# Mutating a minibinder against an HhH-GPD domain-containing protein

Our target is an HhH-GPD domain-containing protein from a Rhodothermales bacterium.

Target sequence: MGGLARLIDNKVQHGAATLDEGADQLLESDGNALLIGILLDQRIKAEMAFTGPLKMRQRLGHLDMRKISKMDLEKLQDVFREKPAVHSFANMMAGRVQELAQTLVDEYKGDGANLWSDGSDLKTIQKRLGKIKGFGPSKCAMVGDALDLFGHRSF

Starting binder: SEEEEEEEIFEKEGFTDDFIKKFRKARKKIPRKKARELLVKIVEAMIKMDAEKVFEVYDEIAEIAARN

The predicted pose of the binder on its target:
Amino acid sequence: MGGLARLIDNKVQHGAATLDEGADQLLESDGNALLIGILLDQRIKAEMAFTGPLKMRQRLGHLDMRKISKMDLEKLQDVFREKPAVHSFANMMAGRVQELAQTLVDEYKGDGANLWSDGSDLKTIQKRLGKIKGFGPSKCAMVGDALDLFGHRSF
Amino acid sequence: SEEEEEEEIFEKEGFTDDFIKKFRKARKKIPRKKARELLVKIVEAMIKMDAEKVFEVYDEIAEIAARN
Repeated sequence: MGGLARLIDNKVQHGAATLDEGADQLLESDGNALLIGILLDQRIKAEMAFTGPLKMRQRLGHLDMRKISKMDLEKLQDVFREKPAVHSFANMMAGRVQELAQTLVDEYKGDGANLWSDGSDLKTIQKRLGKIKGFGPSKCAMVGDALDLFGHRSF
Repeated sequence: SEEEEEEEIFEKEGFTDDFIKKFRKARKKIPRKKARELLVKIVEAMIKMDAEKVFEVYDEIAEIAARN
């Protein structure tokens, strides 16, 4: 069941999946934030992973994929290391998020919502997601429930 | 000290204080040579940005740290 099940339970029991309304609102409104949260959900609690995009936005002043893909990696790593850290493996995950940002710029016009906003079915969305570095079978399997939880799509 | 040197390496490579504490807990429960092997492996994996290897080594460290 994993961390996504816990986020679903949190939403039901406490009104916020991440236990942070601001983080939930960002995930609900920004497909890039949602994809970053899914990517960060590795060896940390799901609440930490899915709050990470809000930490990034607050520290950077934006969550713009073009700017993130072009910025100096060492400076992005500093953003991830600022306490409380975005991730337990901050330097590596900053690199992984920068690679995601570049892919979204190159293939999705800088907007992760383009993976699912054309009305495609879940299998198509999962296939698209699986072509992106860092999204293996487990993350592809969870994407439908994640999209539903944050109000982007229902299947 | 060895601990200070390890902490500087981990901070430079972007491991958090929480990870450092977990590694130290694991180190107390295994031979010095094994602890050194795990350190080298996870630092090299972090430098290469090899997420699968980082998570593999982390899972071993976490399992050791959890022993009674």

Every structure and binding outcome here is a computational prediction, and none has been measured.

## Round 1: F55Y

Phe55, in the binder's fourth helix, lies against the target's Gln42, Arg43, Phe89 and Met92. Tell me, does adding a hydroxyl with F55Y compromise binding?

Prediction: It doesn't; it strengthens it, and this variant becomes the current lead.

Tyr55 keeps those neighbours and also reaches target Met93. Elsewhere, binder Thr16 meets target Ala85 and the binder's Met49 backbone hydrogen-bonds to target Arg96, while binder Phe19 leaves target Phe89. The longer side chain may fit better in this setting, though the gain could also come from the surrounding adjustments.

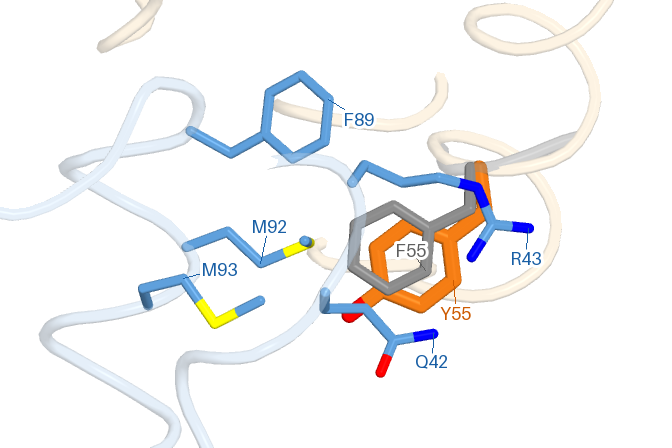
F55Y, with the old side chain gray, the new one orange, and target Gln42, Arg43, Phe89, Met92 and Met93 blue. In every panel, a dashed line is a polar contact in that particular model; the text follows the consensus of the predictions, so the two can differ.

## Round 2: V54Y, Y58W and D59N

Along the same binder helix, Val54 touches target Phe89 and Met92, Tyr58 touches target Arg43 and Phe89, and Asp59 forms a salt bridge with that arginine. In which direction do V54Y, Y58W and D59N push binding?

Prediction: Downward, so we keep the current lead.

The binder docks differently. Its Tyr54 meets target Phe89 and Asn91 and hydrogen-bonds to the backbone of Asn91 and Met92. Binder Trp58 lies against target Asn91 and Met92, and Asn59 has no lasting partner. Extra bulk and the lost charge may together disfavor the original fit.

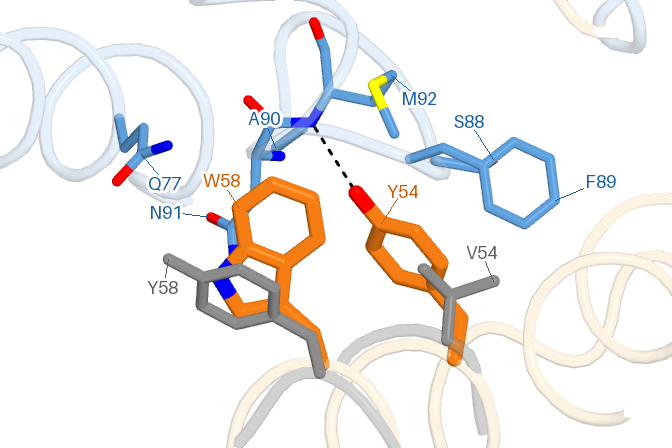
V54Y and Y58W near target Phe89, Asn91 and Met92, with the old binder laid onto the new pose.

## Round 3: D18P and M46Q

Asp18, in the binder's second helix, only grazes target Ser88. Met46, in its third, rests on target Phe89 and Met92. With D18P and M46Q, does the binder become less sticky toward the target?

Prediction: No, it becomes much stickier. Both mutations are carried forward.

Pro18 settles against target Met48. Gln46 keeps methionine's partners and adds a hydrogen bond to the target's Met92 backbone. Binder Thr16 now bonds to the backbone of target His87, and the backbones of binder Asp17 and Phe19 bond to target Ser88. Thr16 gives up its packing against Ser88, and Asp17 its salt bridge to target Lys83.

Proline may steady the start of its helix, while glutamine offers similar reach to methionine with a polar tip. We cannot divide the credit between them.

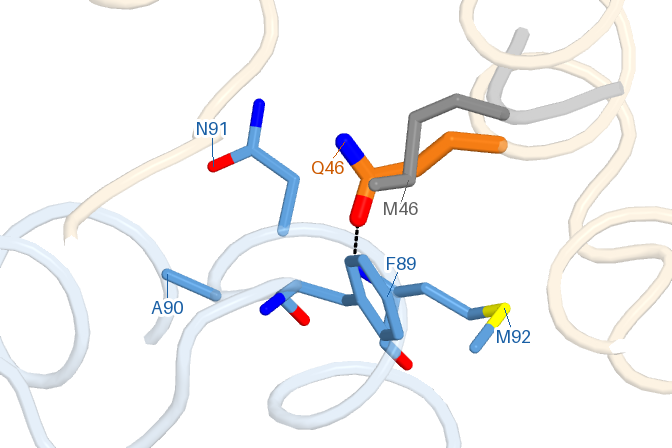
M46Q beside target Phe89, Ala90, Asn91 and Met92.

## Round 4: T16A

Thr16, in the binder's first loop, touches target Ala85, hydrogen-bonds to the backbone of His87, and pairs backbone to backbone with Ser88. How would T16A change the interaction?

Prediction: It would weaken it greatly, and the mutation is dropped.

No reliable bound arrangement emerges. Alanine lacks threonine's hydroxyl and branching methyl, which probably help hold the two loops together.

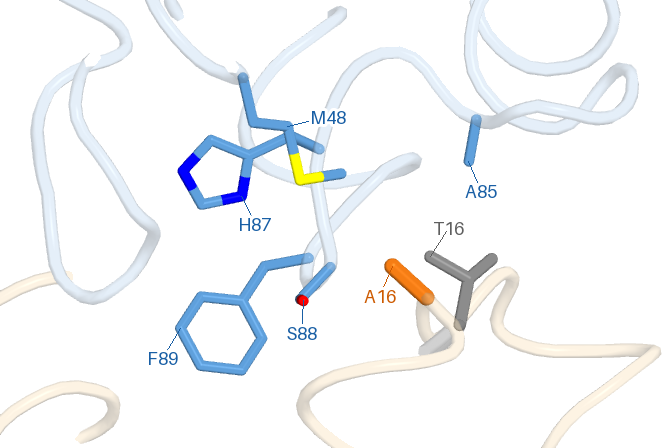
T16A laid onto the earlier pose, near target Ala85, His87 and Ser88.

## Round 5: F15L and A51K

Binder Phe15, in that same loop, leans on target Phe89, and binder Ala51, in the fourth helix, on target Met92. Would F15L with A51K count as an affinity-maturing change?

Prediction: No, it erodes affinity severely. The current lead stays.

The binder cannot be placed with confidence. Losing an aromatic ring could be responsible, as could putting a long, charged lysine where a methyl group sat.

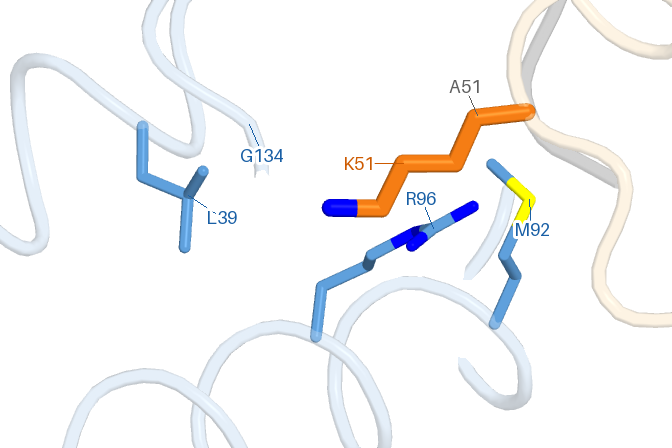
A51K laid onto the earlier pose, near target Leu39, Met92, Arg96 and Gly134.

## Round 6: D17P, P31S and Y55M

In the binder's loops, Asp17 bonds through its backbone to target Ser88, and Pro31 has no regular partner. Binder Tyr55 touches target Gln42, Arg43, Phe89, Met92 and Met93. Could D17P, P31S and Y55M weaken the interaction?

Prediction: Yes, they likely weaken it a great deal, and none is kept.

Met55 misses both target methionines, and neither Pro17 nor Ser31 holds a contact. Backbone hydrogen bonds from binder Lys12, Phe19 and Met49 also disappear. Proline has no backbone NH to donate and methionine has no broad ring, so either could contribute.

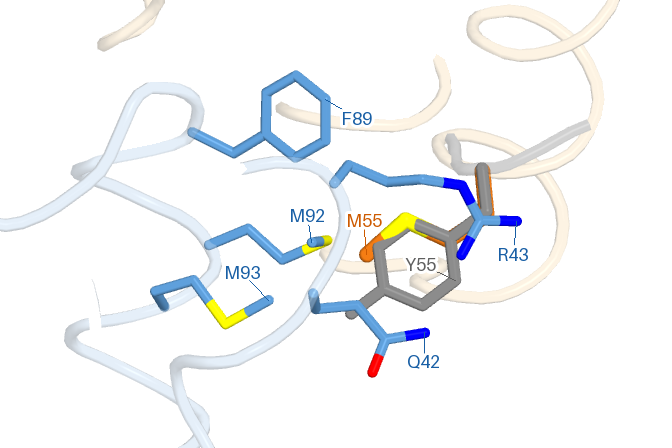
Y55M among target Gln42, Arg43, Phe89, Met92 and Met93.

## Round 7: T16Q and V54I

Binder Thr16 holds the target loop at Ala85, His87 and Ser88, while binder Val54 sits against target Phe89 and Met92. Tell me whether T16Q with V54I compromises binding.

Prediction: Yes, binding is badly compromised, and we discard both.

The complex has no dependable pose. Both side chains grow, so crowding is plausible at either site.

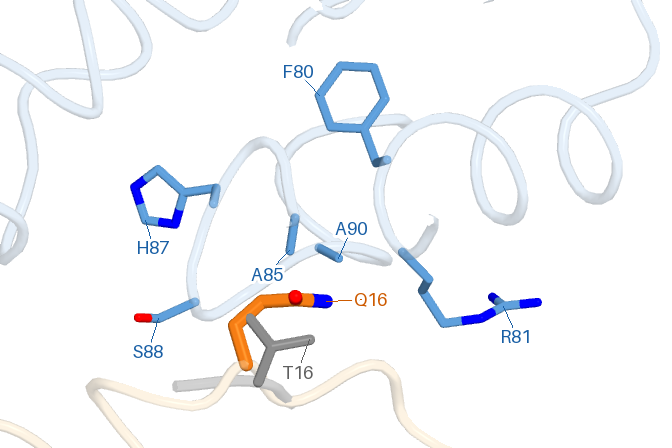
T16Q laid onto the earlier pose, near target Ala85, His87 and Ser88.

## Round 8: F10L, R32S and A66S

Phe10, Arg32 and Ala66 lie in the binder's first, third and fourth helices, and none touches the target consistently. In which direction do F10L, R32S and A66S push binding?

Prediction: Upward. All three join the current lead.

The new residues make no steady contact either. Yet binder Gly14 gains a backbone-to-backbone hydrogen bond with target Asn91, and binder Gln46 packs against that asparagine, while binder Lys12 loses its bond to it. A small shift in the binder's fold is possible, but the contacts do not reveal which mutation helps or why.

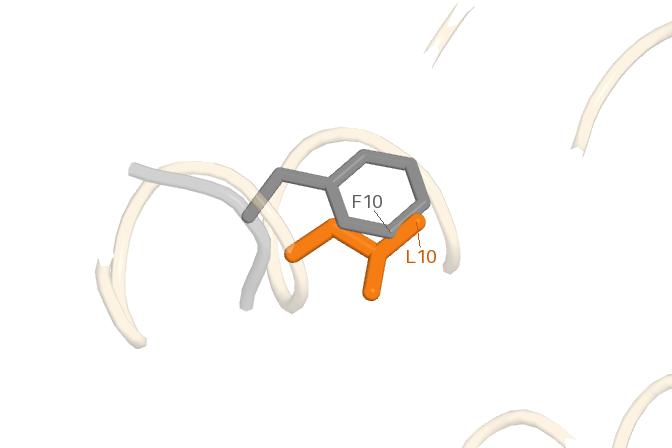
F10L, with no target residue close enough to be drawn.

## Round 9: Y55F

Binder Tyr55 still spans target Gln42, Arg43, Phe89, Met92 and Met93. If you can, tell me: with the reversal Y55F, does the binder become less sticky?

Prediction: No, about equally sticky. The current lead keeps tyrosine.

Of those partners, Phe55 loses only Met93. Binder Asp17 regains its salt bridge to target Lys83, while it and binder Phe19 lose their backbone bonds to target Ser88. Set beside round 1, this suggests that the ring does most of the work and the hydroxyl's value depends on the rest of the design.

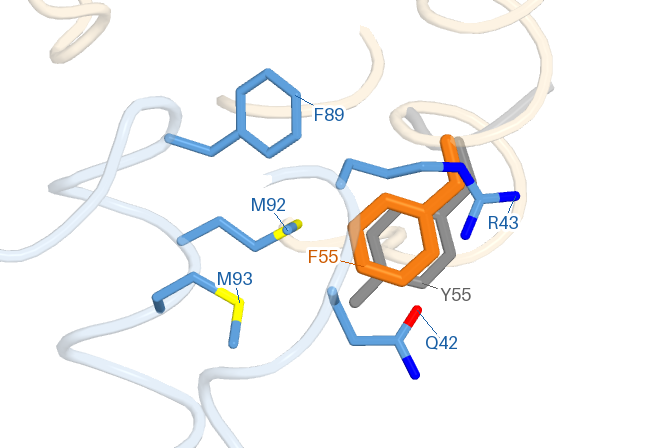
Y55F among target Gln42, Arg43, Phe89, Met92 and Met93.

## Round 10: M49A

Met49, in the loop before the binder's fourth helix, touches target Asn91 and Met92. How would M49A change the interaction?

Prediction: It likely wouldn't change it, and methionine stays.

Ala49 loses that packing, but its backbone bonds to target Arg96, and binder Gln46 adds a bond to the target's Asn91 backbone. These may compensate, or the methionine may contribute little.

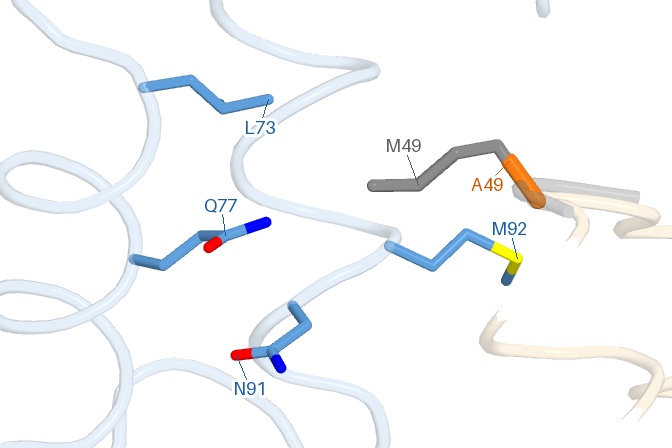
M49A near target Leu73, Gln77, Asn91 and Met92.

## Round 11: F15T

The binder's loop residue Phe15 rests against target Phe89. Would F15T be considered an affinity-maturing change?

Prediction: No, it erodes affinity sharply, so phenylalanine remains.

No convincing docked structure results. A small, polar threonine probably cannot replace the close fit between the two aromatic residues.

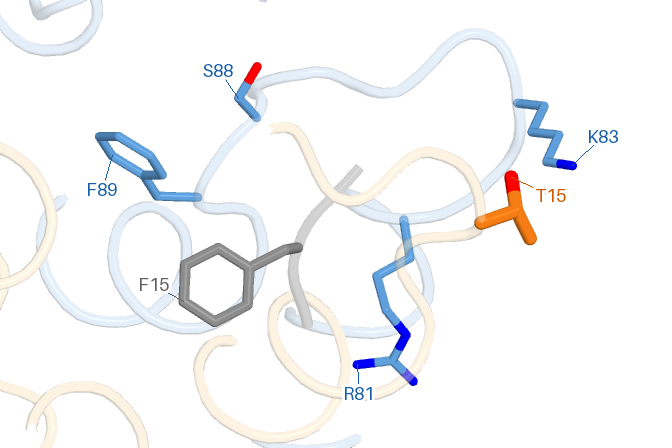
F15T laid onto the earlier pose, near target Arg81, Lys83, Ser88 and Phe89.

## Round 12: D59N

Asp59, in the binder's fourth helix, pairs its negative charge with target Arg43. Could D59N on its own weaken the interaction?

Prediction: Yes, it likely weakens it drastically. We keep aspartate.

The binder's placement becomes uncertain. Asparagine is nearly the same size but neutral, which points to the salt bridge as important. The same mutation accompanies a milder loss in round 2, perhaps because that variant docks another way.

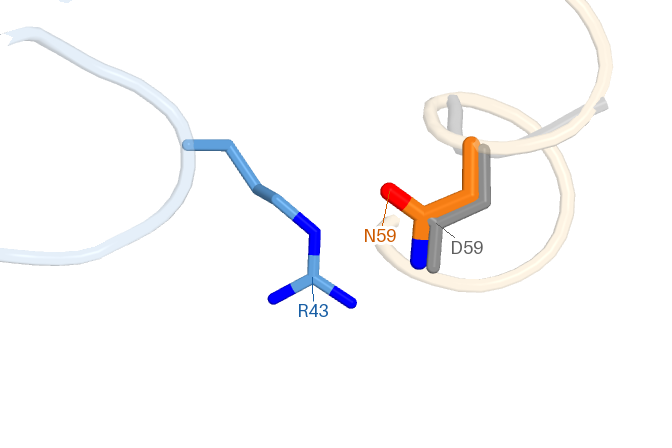
D59N laid onto the earlier pose, beside target Arg43.

## Round 13: D17T

Asp17, just before the binder's second helix, hydrogen-bonds through its backbone to target Ser88. Tell me if D17T compromises binding.

Prediction: Yes, binding is heavily compromised, and the current lead stands.

There is no trustworthy pose. The contact alone does not explain this, since threonine has the same backbone groups. Its branched side chain may favor a different loop shape.

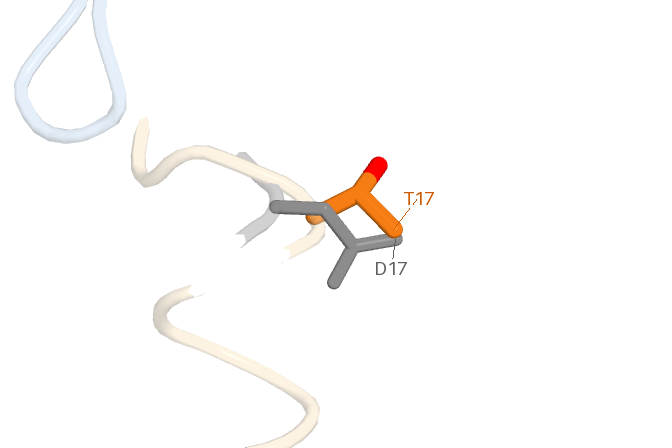
D17T laid onto the earlier pose, with no target residue near enough to be drawn.

## Round 14: T16M, Q46M and M49I

Binder Thr16 engages target Ala85, His87 and Ser88. Binder Gln46 and Met49 both touch target Asn91 and Met92, and Gln46 also meets Phe89 and bonds to the Met92 backbone. In which direction do T16M, Q46M and M49I push binding?

Prediction: Steeply downward. None is carried forward.

No clear binding mode is found. Methionine cannot reproduce the side-chain hydrogen bonds of Thr16 or Gln46, a likely cost, though the three effects cannot be separated.

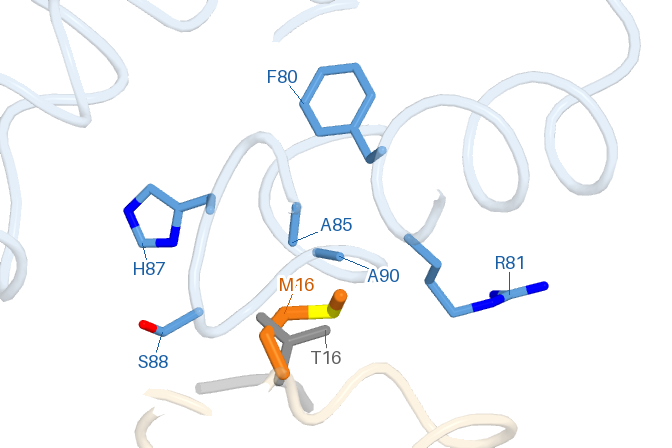
T16M near target Arg81, Ala85, His87 and Ser88.

## Round 15: M49T, A51S and D59S

Binder Met49 contacts target Asn91 and Met92, binder Ala51 shares Met92, and binder Asp59 pairs with target Arg43. With M49T, A51S and D59S, does the binder become less sticky?

Prediction: Yes, far less sticky, so the current lead is unchanged.

The variant lacks a well-defined position on the target. Given round 12, losing the charge at 59 might suffice, although the other new hydroxyls could also suit Met92 poorly.

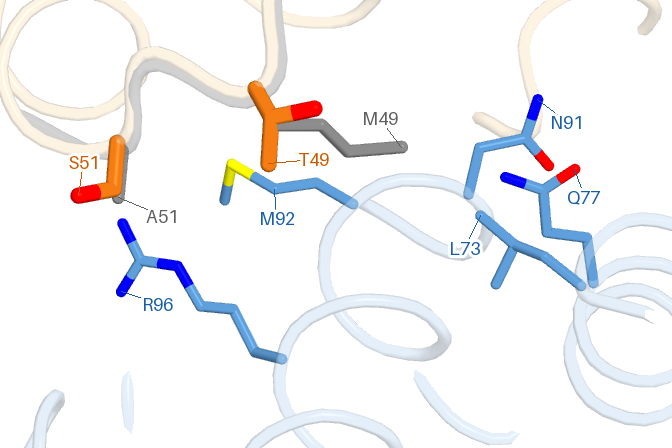
M49T and A51S laid onto the earlier pose, near target Asn91, Met92 and Arg96.

## Round 16: E11S and T16V

Glu11, in the binder's first helix, just brushes target Arg81. Binder Thr16 sits by target Ala85 and Ser88 and offers its hydroxyl to the His87 backbone. How would E11S with T16V change the interaction?

Prediction: It would weaken it greatly, and neither is kept.

The bound geometry is unresolved. Valine copies threonine's shape without its hydroxyl, making that hydrogen bond the natural suspect, but E11S may share responsibility.

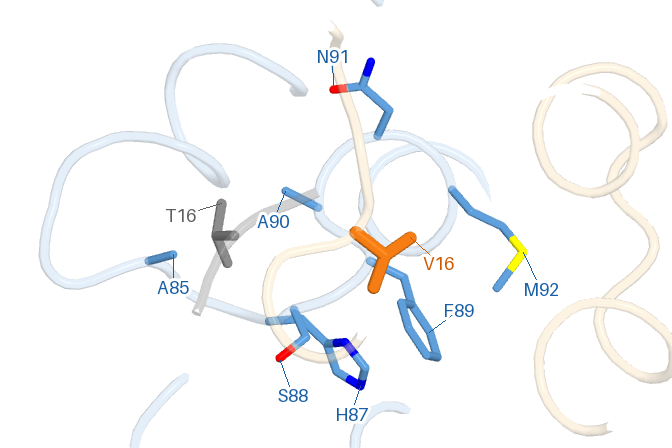
T16V laid onto the earlier pose, near target Ala85, His87 and Ser88.

## Round 17: T16S, Q46D and Y55M

Binder Thr16 holds the target loop around His87, binder Gln46 lies along target Phe89, Asn91 and Met92, and binder Tyr55 reaches from target Gln42 and Arg43 to Phe89, Met92 and Met93. Would T16S, Q46D and Y55M together mature affinity?

Prediction: No, they erode it severely and are set aside.

Ser16 touches and bonds to target Ser88 but loses Ala85 and His87. Asp46 bonds to target Asn91 and the Met92 backbone without glutamine's packing, and Met55 retains only Gln42 and Arg43. Binder Gly14, Asp17 and Pro18 lose contacts too. The new hydrogen bonds apparently cannot repay so much lost packing.

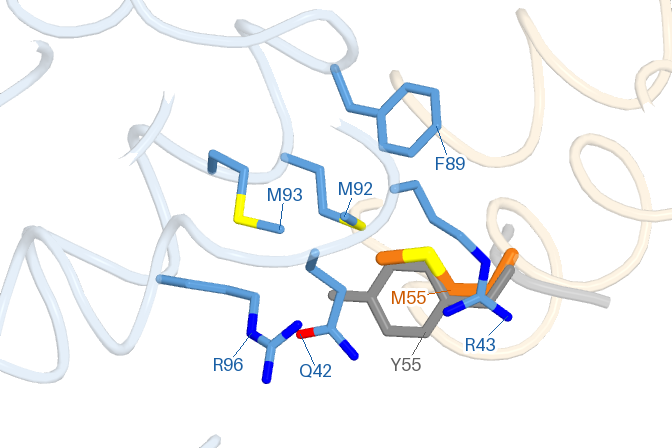
Y55M near target Gln42, Arg43, Phe89, Met92, Met93 and Arg96.

## Round 18: F15Y

Binder Phe15 lies against target Phe89, and tyrosine would add a hydroxyl to its ring. Could F15Y weaken the interaction?

Prediction: Yes, it likely weakens it by a wide margin. Phenylalanine stays.

Tyr15 still touches Phe89, but binder Gln46 no longer does. Binder Gly14 and Phe19 lose backbone bonds to target Asn91 and Ser88, respectively. Accommodating the hydroxyl may nudge a closely fitted loop out of place.

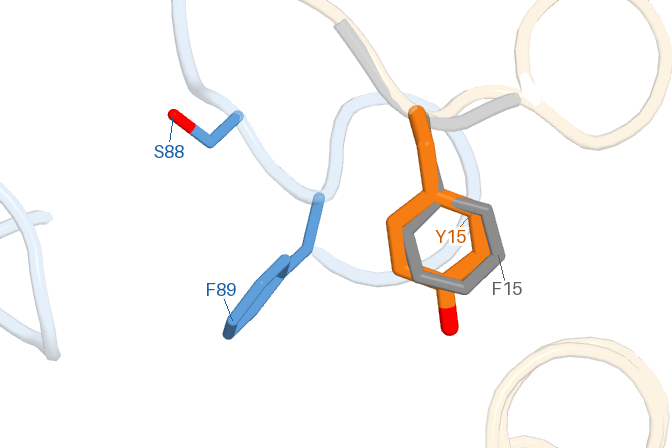
F15Y beside target Ser88 and Phe89.

## Round 19: T16Y and P18Y

Binder Thr16 nestles against target Ala85, His87 and Ser88, and binder Pro18 against target Met48. Tell me, do T16Y and P18Y compromise binding?

Prediction: Yes, binding is deeply compromised, and both are dropped.

No credible pose emerges. Two large rings may crowd this region while removing threonine's hydrogen bond and proline's rigidity.

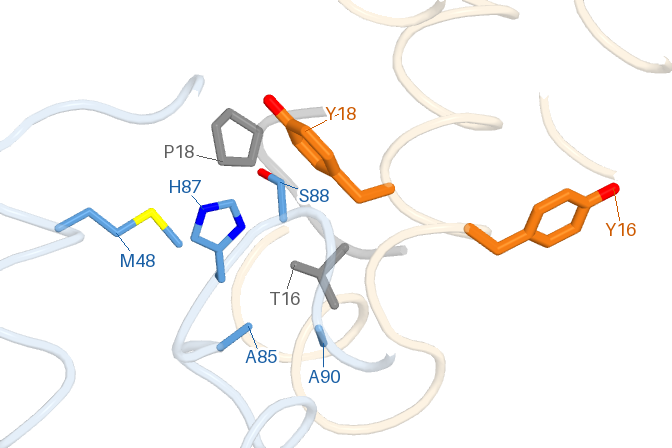
T16Y and P18Y laid onto the earlier pose, near target Met48, Ala85, His87 and Ser88.

## The final design

The overall best is the lead from round 8, carrying F10L, D18P, R32S, M46Q, F55Y and A66S. It is predicted to bind far better than the start, with a confidently modelled interface.

Final binder: SEEEEEEEILEKEGFTDPFIKKFRKARKKIPSKKARELLVKIVEAQIKMDAEKVYEVYDEIAEIASRN

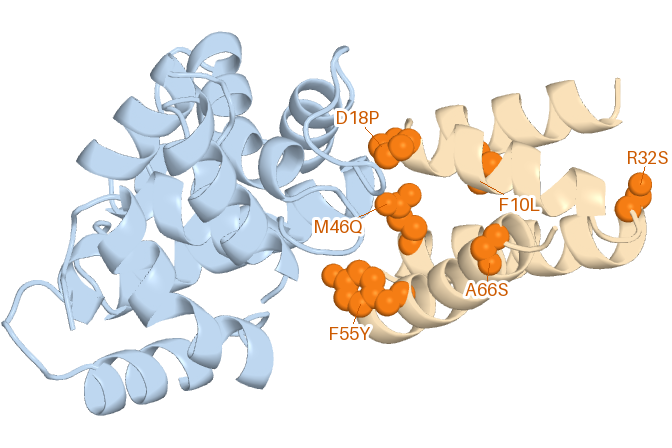
The final complex, with the target pale blue, the binder pale orange, and side chains that differ from the start as orange spheres.

## What does this target want from a binder?

The predictions favor nonpolar cover for target Phe89 and Met92, supplied by binder Phe15, Phe19, Ala51, Val54, Tyr55 and Tyr58. Position 15 does best as phenylalanine, while 55 accepts tyrosine or phenylalanine in the final design. Binder position 49 tolerates alanine.

They also favor a binder loop, around residues 13 to 19, that hydrogen-bonds along the target from His87 to Asn91, with threonine at 16 and aspartate at 17. Binder Pro18 and Gln46 help as a pair, one against target Met48 and the other bonding to the target's Met92 backbone. Binder position 59 should keep its negative charge opposite target Arg43.

The predictions argue against replacing binder Thr16, shrinking Phe15 or giving it a hydroxyl, putting threonine at 17, or neutralizing Asp59. Methionine at 55, lysine at 51 and extra bulk at 54 and 58 also look unfavorable, though each appears only alongside other mutations.